# Refining a minibinder against HicA

HicA is a bacterial protein, the toxin of the HicAB toxin–antitoxin system. The site considered here lies mostly on its β-strands, where hydrophobic and polar side chains sit close together.

Target sequence: MPTTLHKLNSKQNKTLEAIFKNPVSASIVWTEVERLLQALGGQIQLGGGSRVSVLLNNTVATFHKPHPRKETDKGAVVAVRKFLKNAGIQP

Starting binder, a helical protein of 88 residues: MSKSEIKFQMLVFAHLLLDLDKKKLKEAIKELEKVESKEEMEELAKKFLGDDEDAARFIKVIFSLSEKERKKTIKELIKILKKELKKR

Co-folded model of the target and the binder:
């Protein structure tokens, strides 16, 4: 049985909307992406270096935390969008 | 340990190996088919992945399982890797 869909607060809903907005945003802060994933019921695991692994709804993906900037680059935003779609999440 | 945690750690480990080039991935798969001990798995991980925290975590997890469940997990891992190798 899938986990109950978590209710998102206003900021988390804005982050979700921003991830799916076209053209792809370059201003999304990575820590807000992490908070969104956790709010959706995702499990986050820090790996070596900048690696972040996420399990959400039996879907796994790995990402790299941005450094030194806090903003998620456009390629990473596209990857997060694809992961969310694969996990059954839409705005 | 829950089934979902075992699967999570297995999938993370798979993602690490899938970053190898085709030749090394083939080698890793062949060695995985022969692994029996924790020490052999640790040597495999060091050879292909170095001192990786996620690899160490996976090894700790599967060697805390019964032999039956560990072999089942490794078999599933190999299946995933072979499937992805065919796509290359």
């Amino acid at each position: 049985m899938p986990t109950t869909l978590h209710k998102l607060n206003s900021k988390q809903n804005k982050t979700l909307e921003a991830i799916f907005k076209n053209p792809v945003s370059a201003s999304i802060v990575w820590t807000e992406v992490e908070r969104l994933l956790q709010a959706l019921g995702g499990q986050i695991q820090l790996g070596g270096g900048s690696r972040v692994s996420v399990l959400l709804n039996n879907t796994v993906a790995t990402f790299h935390k941005p450094h030194p900037r806090k903003e998620t680059d456009k390629g990473a935003v596209v990857a997060v969008r694809k992961f969310l779609k694969n996990a059954g999440i839409q705005p | 340990m829950s089934k979902s945690e075992i699967k999570f750690q297995m999938l993370v480990f798979a993602h690490l190996l899938l970053d190898l080039d085709k030749k090394k991935l083939k080698e890793a798969i062949k060695e995985l088919e022969k692994v029996e001990s924790k020490e052999e798995m640790e040597e495999l991980a060091k050879k292909f992945l170095g001192d990786d925290e996620d690899a160490a975590r996976f090894i700790k997890v599967i060697f805390s399982l019964s032999e039956k469940e560990r072999k089942k997990t490794i078999k599933e891992l190999i299946k995933i890797l072979k499937k992805e190798l065919k796509k290359r």

The binder meets these strands mainly through helix 1 and the beginning of helix 4. Each variant is made from, and compared with, the best design so far. All structures and effects on binding come from computation, not experiment.

## Helix 1 and the surrounding scaffold

Modeling suggests that with K46N the binder retains about the same affinity. Neither side chain at this helix 3 position makes lasting contact with HicA, and the substitution is set aside.

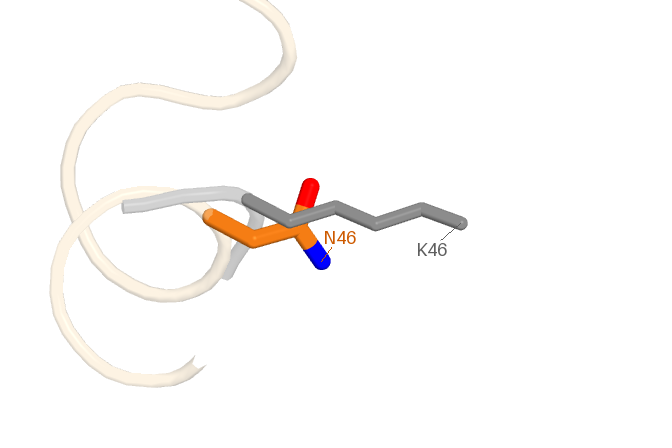
Binder substitution K46N, with the old side chain gray and the new one orange; target residues, blue in close-ups, are too distant to appear. The close-ups each come from a single predicted structure, whose polar contacts are dashed; the text follows the consensus of the predictions, so the two can differ.

The predicted affinity of the H15N variant is higher than that of the starting design. In helix 1, H15 rests against target V60 and T62, whereas the smaller asparagine only grazes them. The ring may fit awkwardly here, but the contacts alone do not explain the gain. N15 is carried forward.

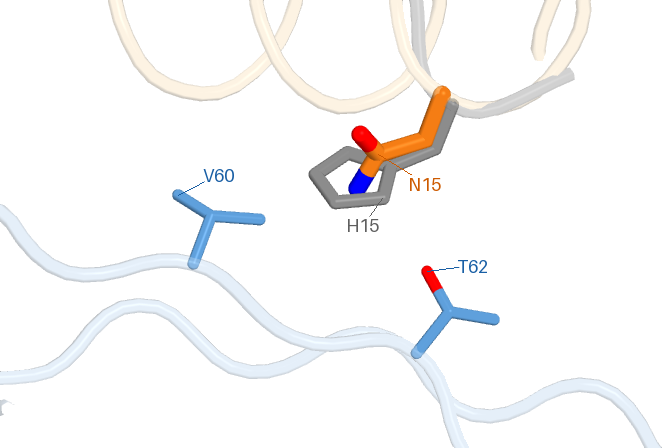
Binder substitution H15N beside target V60 and T62.

The K38R variant is expected to bind about as well as the best design so far. This helix 3 position stays positively charged and outside the interface. The design keeps K38.

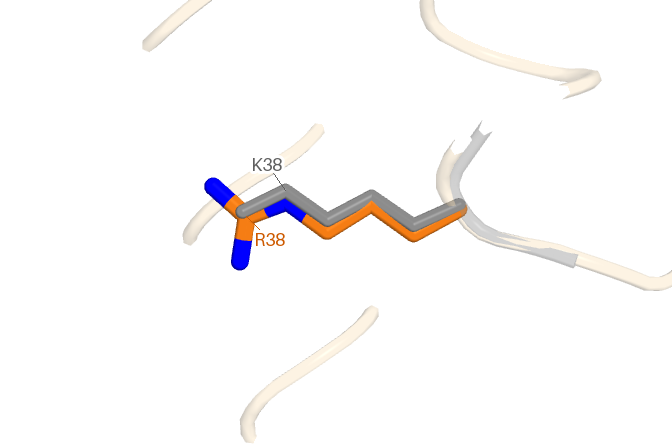
Binder substitution K38R, with no target residue near enough to draw.

The computed outcome of I62V is no real change in binding. It trims one carbon from a helix 4 side chain that does not engage HicA, and it is not adopted.

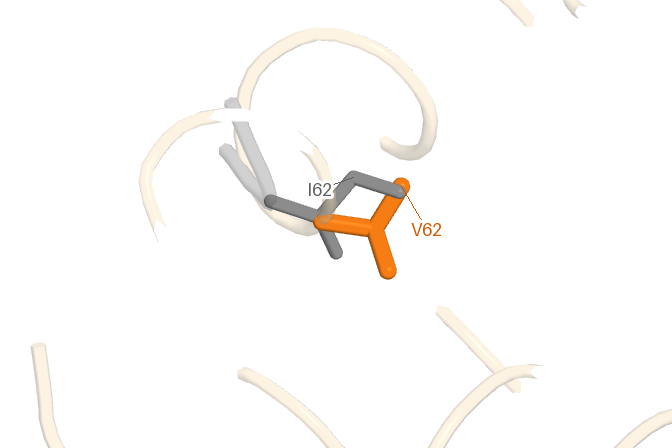
Binder substitution I62V, with no target residue nearby.

## The face over target L55 and V60

Modeling suggests that with S4I, F8I and D54M together, the binder loses much of its affinity. Beforehand, binder S4 brushes target L55, and binder F8 lies across target Q43, Q45, S53, V54, L55 and V60. Binder D54 hydrogen-bonds to target Q45 and forms a salt bridge with target R51. The variant cannot be placed reliably on HicA, so its contacts are unknown. Losing both ring and charge is a plausible cause, though their effects cannot be separated. All three substitutions are discarded.

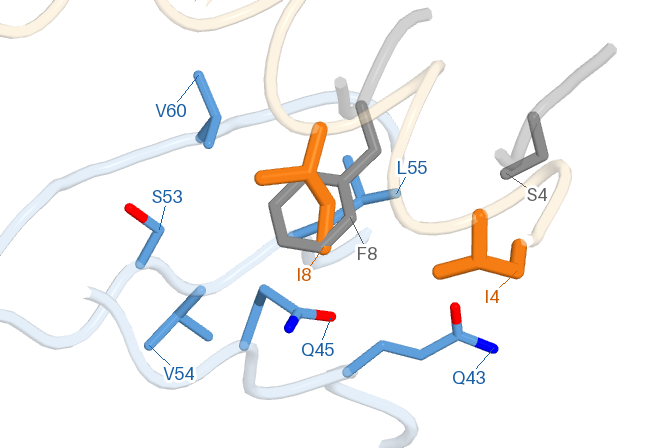
Binder substitutions F8I and S4I with target Q43, Q45, S53, V54, L55 and V60.

For the variant combining K7F, L16M and D19E, predicted affinity is far higher. Binder K7 and D19 have no steady partners, whereas F7 lies against target N58 and V60, and the longer E19 hydrogen-bonds to target H64. Binder M16 rests on target R51, as the leucine does, and binder N15 now packs against and hydrogen-bonds to target T62. Helix 1 thus seems to engage more of the site. The credit belongs to the group, and all three are kept.

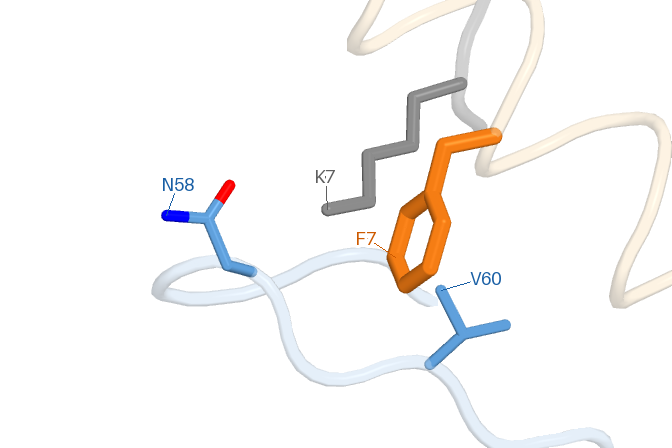
Binder substitution K7F beside target N58 and V60.

The L11Q variant is expected to bind better. Both side chains lie against target V60, so the contacts offer no clear explanation. Glutamine may suit a partly exposed position, packing through its methylene groups while its amide faces water. Q11 joins the design.

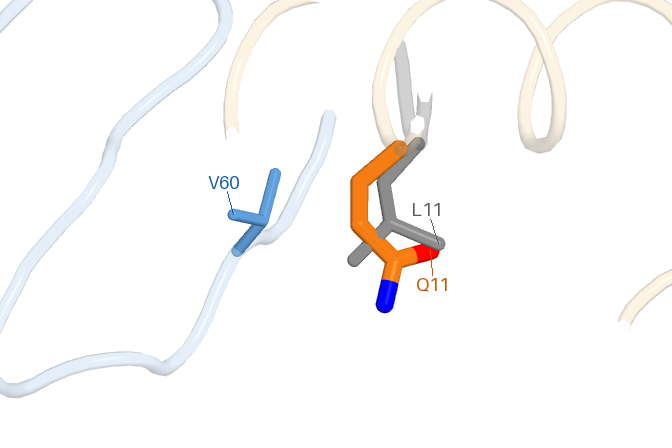
Binder substitution L11Q beside target V60.

The computed outcome of F8W is a large loss of binding. Tryptophan covers much the same patch as phenylalanine, also reaching target I44 and hydrogen-bonding to target S53. However, binder E5 loses its hydrogen bond to target Q43, and binder F7 and V12 leave target L55 and S53, respectively. The larger ring probably disturbs its neighbors' fit, and F8 stays.

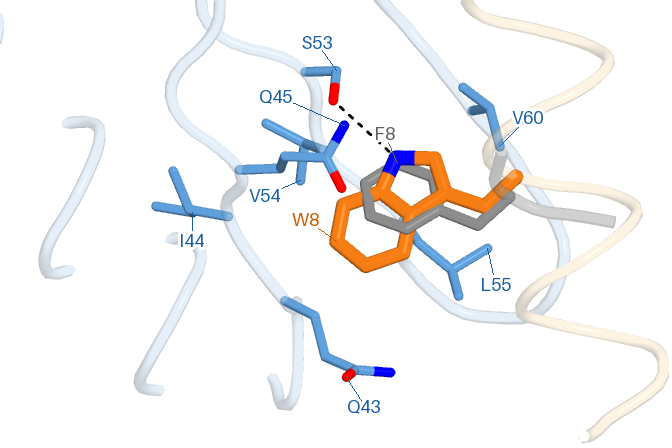
Binder substitution F8W among target Q43, I44, Q45, S53, V54, L55 and V60.

Modeling suggests that with F7K the binder loses affinity. In the best design so far, F7 covers target L55 and V60, while lysine finds no stable contact. This reversion isolates one member of the earlier trio and implies that its hydrophobic packing contributes. F7 is retained.

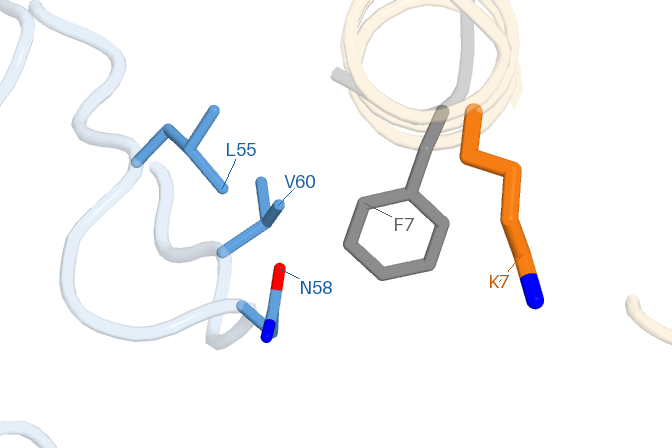
Binder substitution F7K near target L55, N58 and V60.

## Around target Q45 and R51

The predicted affinity of the D54Q variant is far lower. The neutral amide merely rests against target Q45, giving up aspartate's hydrogen bond there and its salt bridge with target R51. The binder shifts, and its S4, V12 and N15 find new contacts. Meanwhile, its E5 and Q9 lose hydrogen bonds to target Q43 and Q45, and its F7 leaves target L55. D54 appears to help hold the binder in register and is kept.

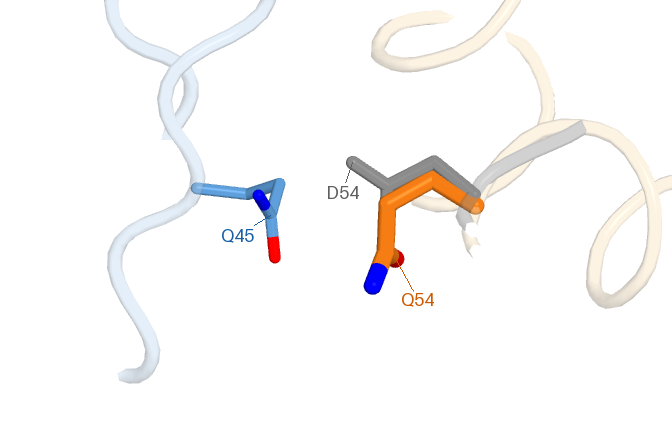
Binder substitution D54Q beside target Q45, with the old binder laid onto the new pose.

The F8Y variant is expected to bind far worse. Tyrosine keeps phenylalanine's packing partners and adds hydrogen bonds to the backbone of target Q43, Q45 and S53, while binder F7 loses touch with target L55. Accommodating the hydroxyl and stripping away its water may cost more than those bonds repay. The substitution is dropped.

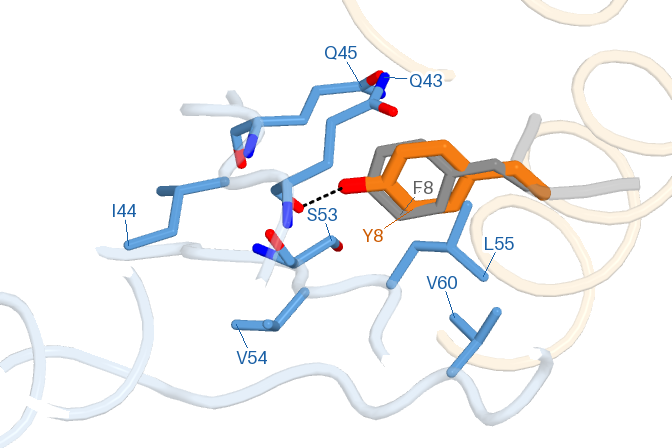
Binder substitution F8Y among target Q43, I44, Q45, S53, V54, L55 and V60.

The computed outcome of E53P is a gain in binding. At the start of helix 4, glutamate only skims target L46, G47 and G48, whereas proline settles against the two glycines. Its compact ring probably suits their exposed backbone, and proline is often well tolerated in a helix's first turn. P53 is carried forward.

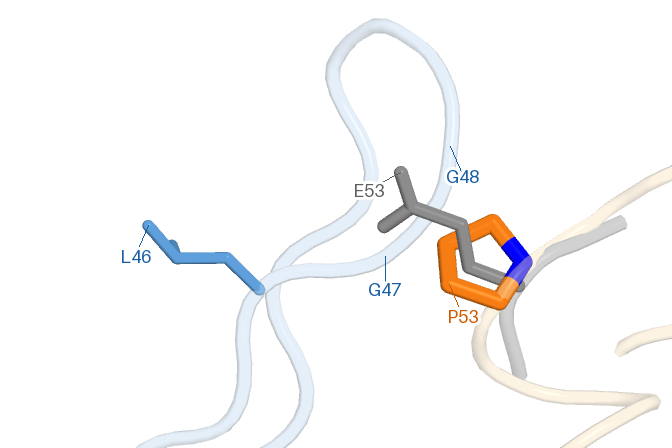
Binder substitution E53P beside target L46, G47 and G48.

## From the periphery to the central strands

Modeling suggests that with K86A the binder's affinity is essentially unchanged. Neither residue at this helix 5 position holds a contact with HicA, and K86 remains.

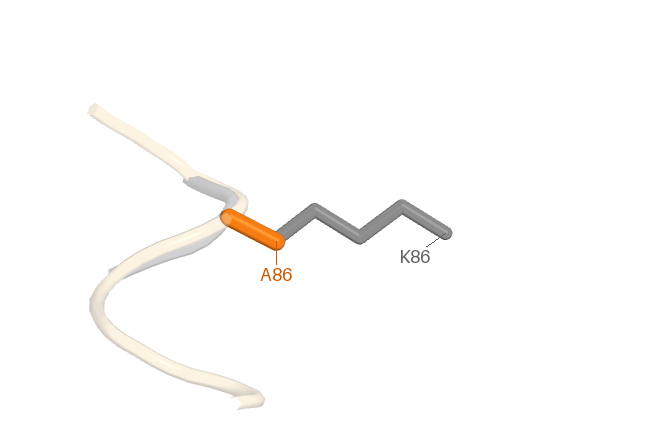
Binder substitution K86A, with no target residue within drawing range.

Predicted affinity for the V12R variant is far lower than for the best design so far. Arginine keeps valine's contact with target S53 and hydrogen-bonds to target Q45, while binder D54 gains a bond to the backbone of target G48. Yet binder F7 comes off target V60, and binder N15 loses both its packing and its hydrogen bond with target T62. The long, charged side chain seems to unseat part of helix 1, and V12 stays.

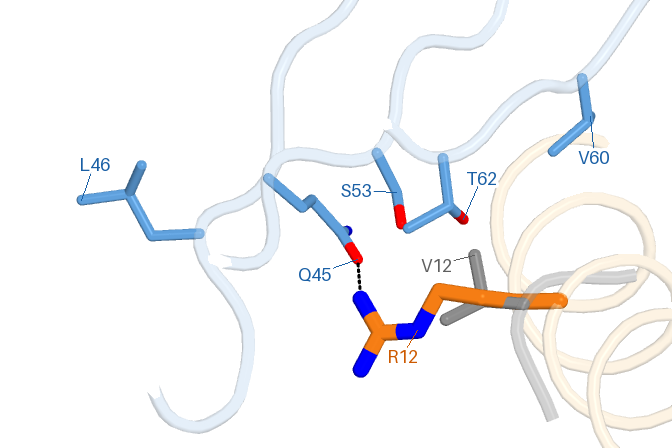
Binder substitution V12R with target Q45, L46, S53, V60 and T62.

The F8L variant is expected to bind much more weakly. Of the broad patch beneath phenylalanine, leucine reaches only target L55 and V60, and binder E5 loses its bond to target Q43. Hydrophobicity alone is apparently insufficient without the ring's size and flat shape. F8 is retained.

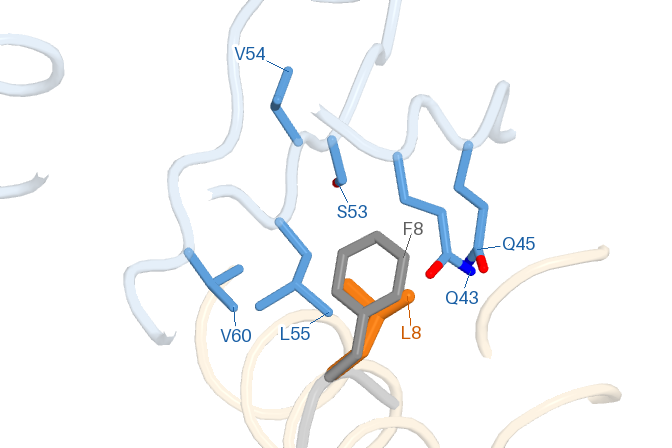
Binder substitution F8L among target Q43, Q45, S53, V54, L55 and V60.

## Polar contacts of helices 1 and 4

The computed outcome of combining F7K, E19D and R57K is a large loss of binding. Binder position 7 releases target L55 and V60, the shorter D19 no longer bonds to target H64, and binder N15 stops packing against target T62. Binder R57 lies on target Q45 and hydrogen-bonds to the backbone of target L46, whereas lysine only brushes that glutamine. F7K is unfavorable alone, but the shares of the other two substitutions are unresolved. None is adopted.

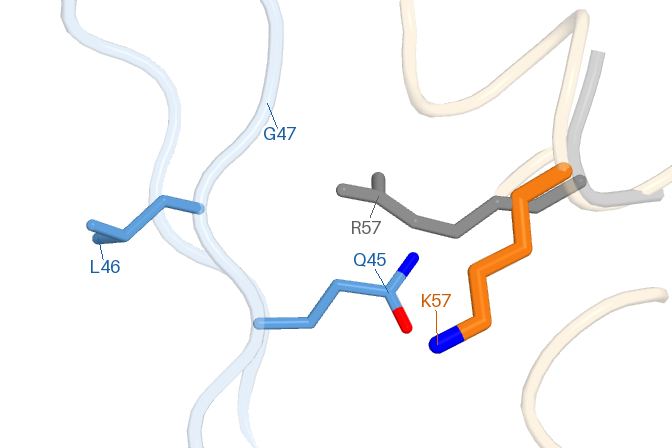
Binder substitution R57K beside target Q45, L46 and G47.

Modeling suggests that with D54S the binder loses a great deal of affinity. Serine preserves the hydrogen bond to target Q45 but not the salt bridge with target R51, and binder R57 loses its bond to the backbone of target L46. Binder E19 now pairs with target R51, evidently without making up the loss. Together with D54Q, this points to a need for negative charge at position 54, and D54 stays.

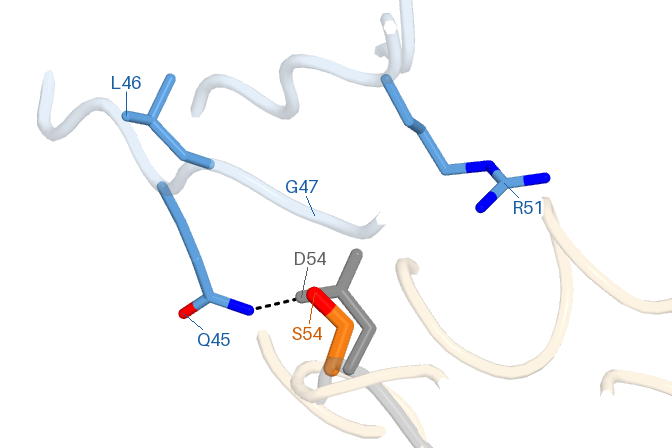
Binder substitution D54S with target Q45, L46, G47 and R51.

## What HicA asks of a binder

The best design overall carries K7F, L11Q, H15N, L16M, D19E and E53P. Its interface is modeled with confidence, and it is predicted to bind far better than the starting design.

Final sequence: MSKSEIFFQMQVFANMLLELDKKKLKEAIKELEKVESKEEMEELAKKFLGDDPDAARFIKVIFSLSEKERKKTIKELIKILKKELKKR

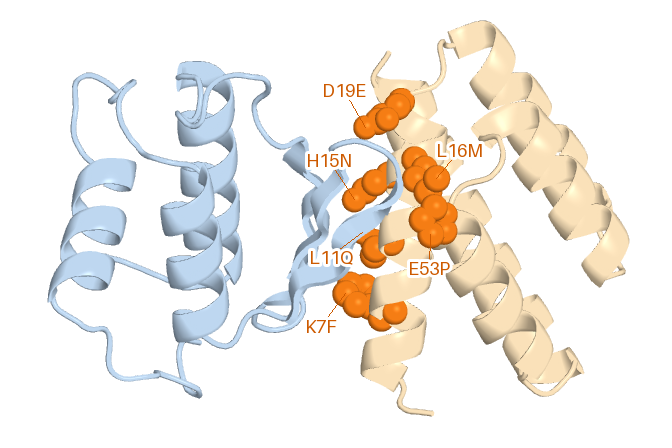
The final complex, with HicA pale blue, the binder pale orange and side chains that differ from the start as orange spheres.

The predictions favor two anchors on the binder: phenylalanine at position 8, spread across the target strands, and aspartate at position 54, paired with target Q45 and R51. Around them, they favor a hydrophobic ring at position 7 over target L55 and V60, a compact valine at 12, glutamine at 11, asparagine at 15, and proline at 53 against the target's glycines. Binder E5, Q9, E19, D52 and R57 supply further polar contacts, and binder M16 rests on target R51, although none of these is tested alone.

The predictions disfavor a smaller, larger or more polar replacement for binder F8, a neutral residue at 54, lysine at 7 and arginine at 12. The substitutions tried away from the interface make little difference. On this modeled surface, an added hydrogen bond is a poor trade when it disturbs neighboring packing.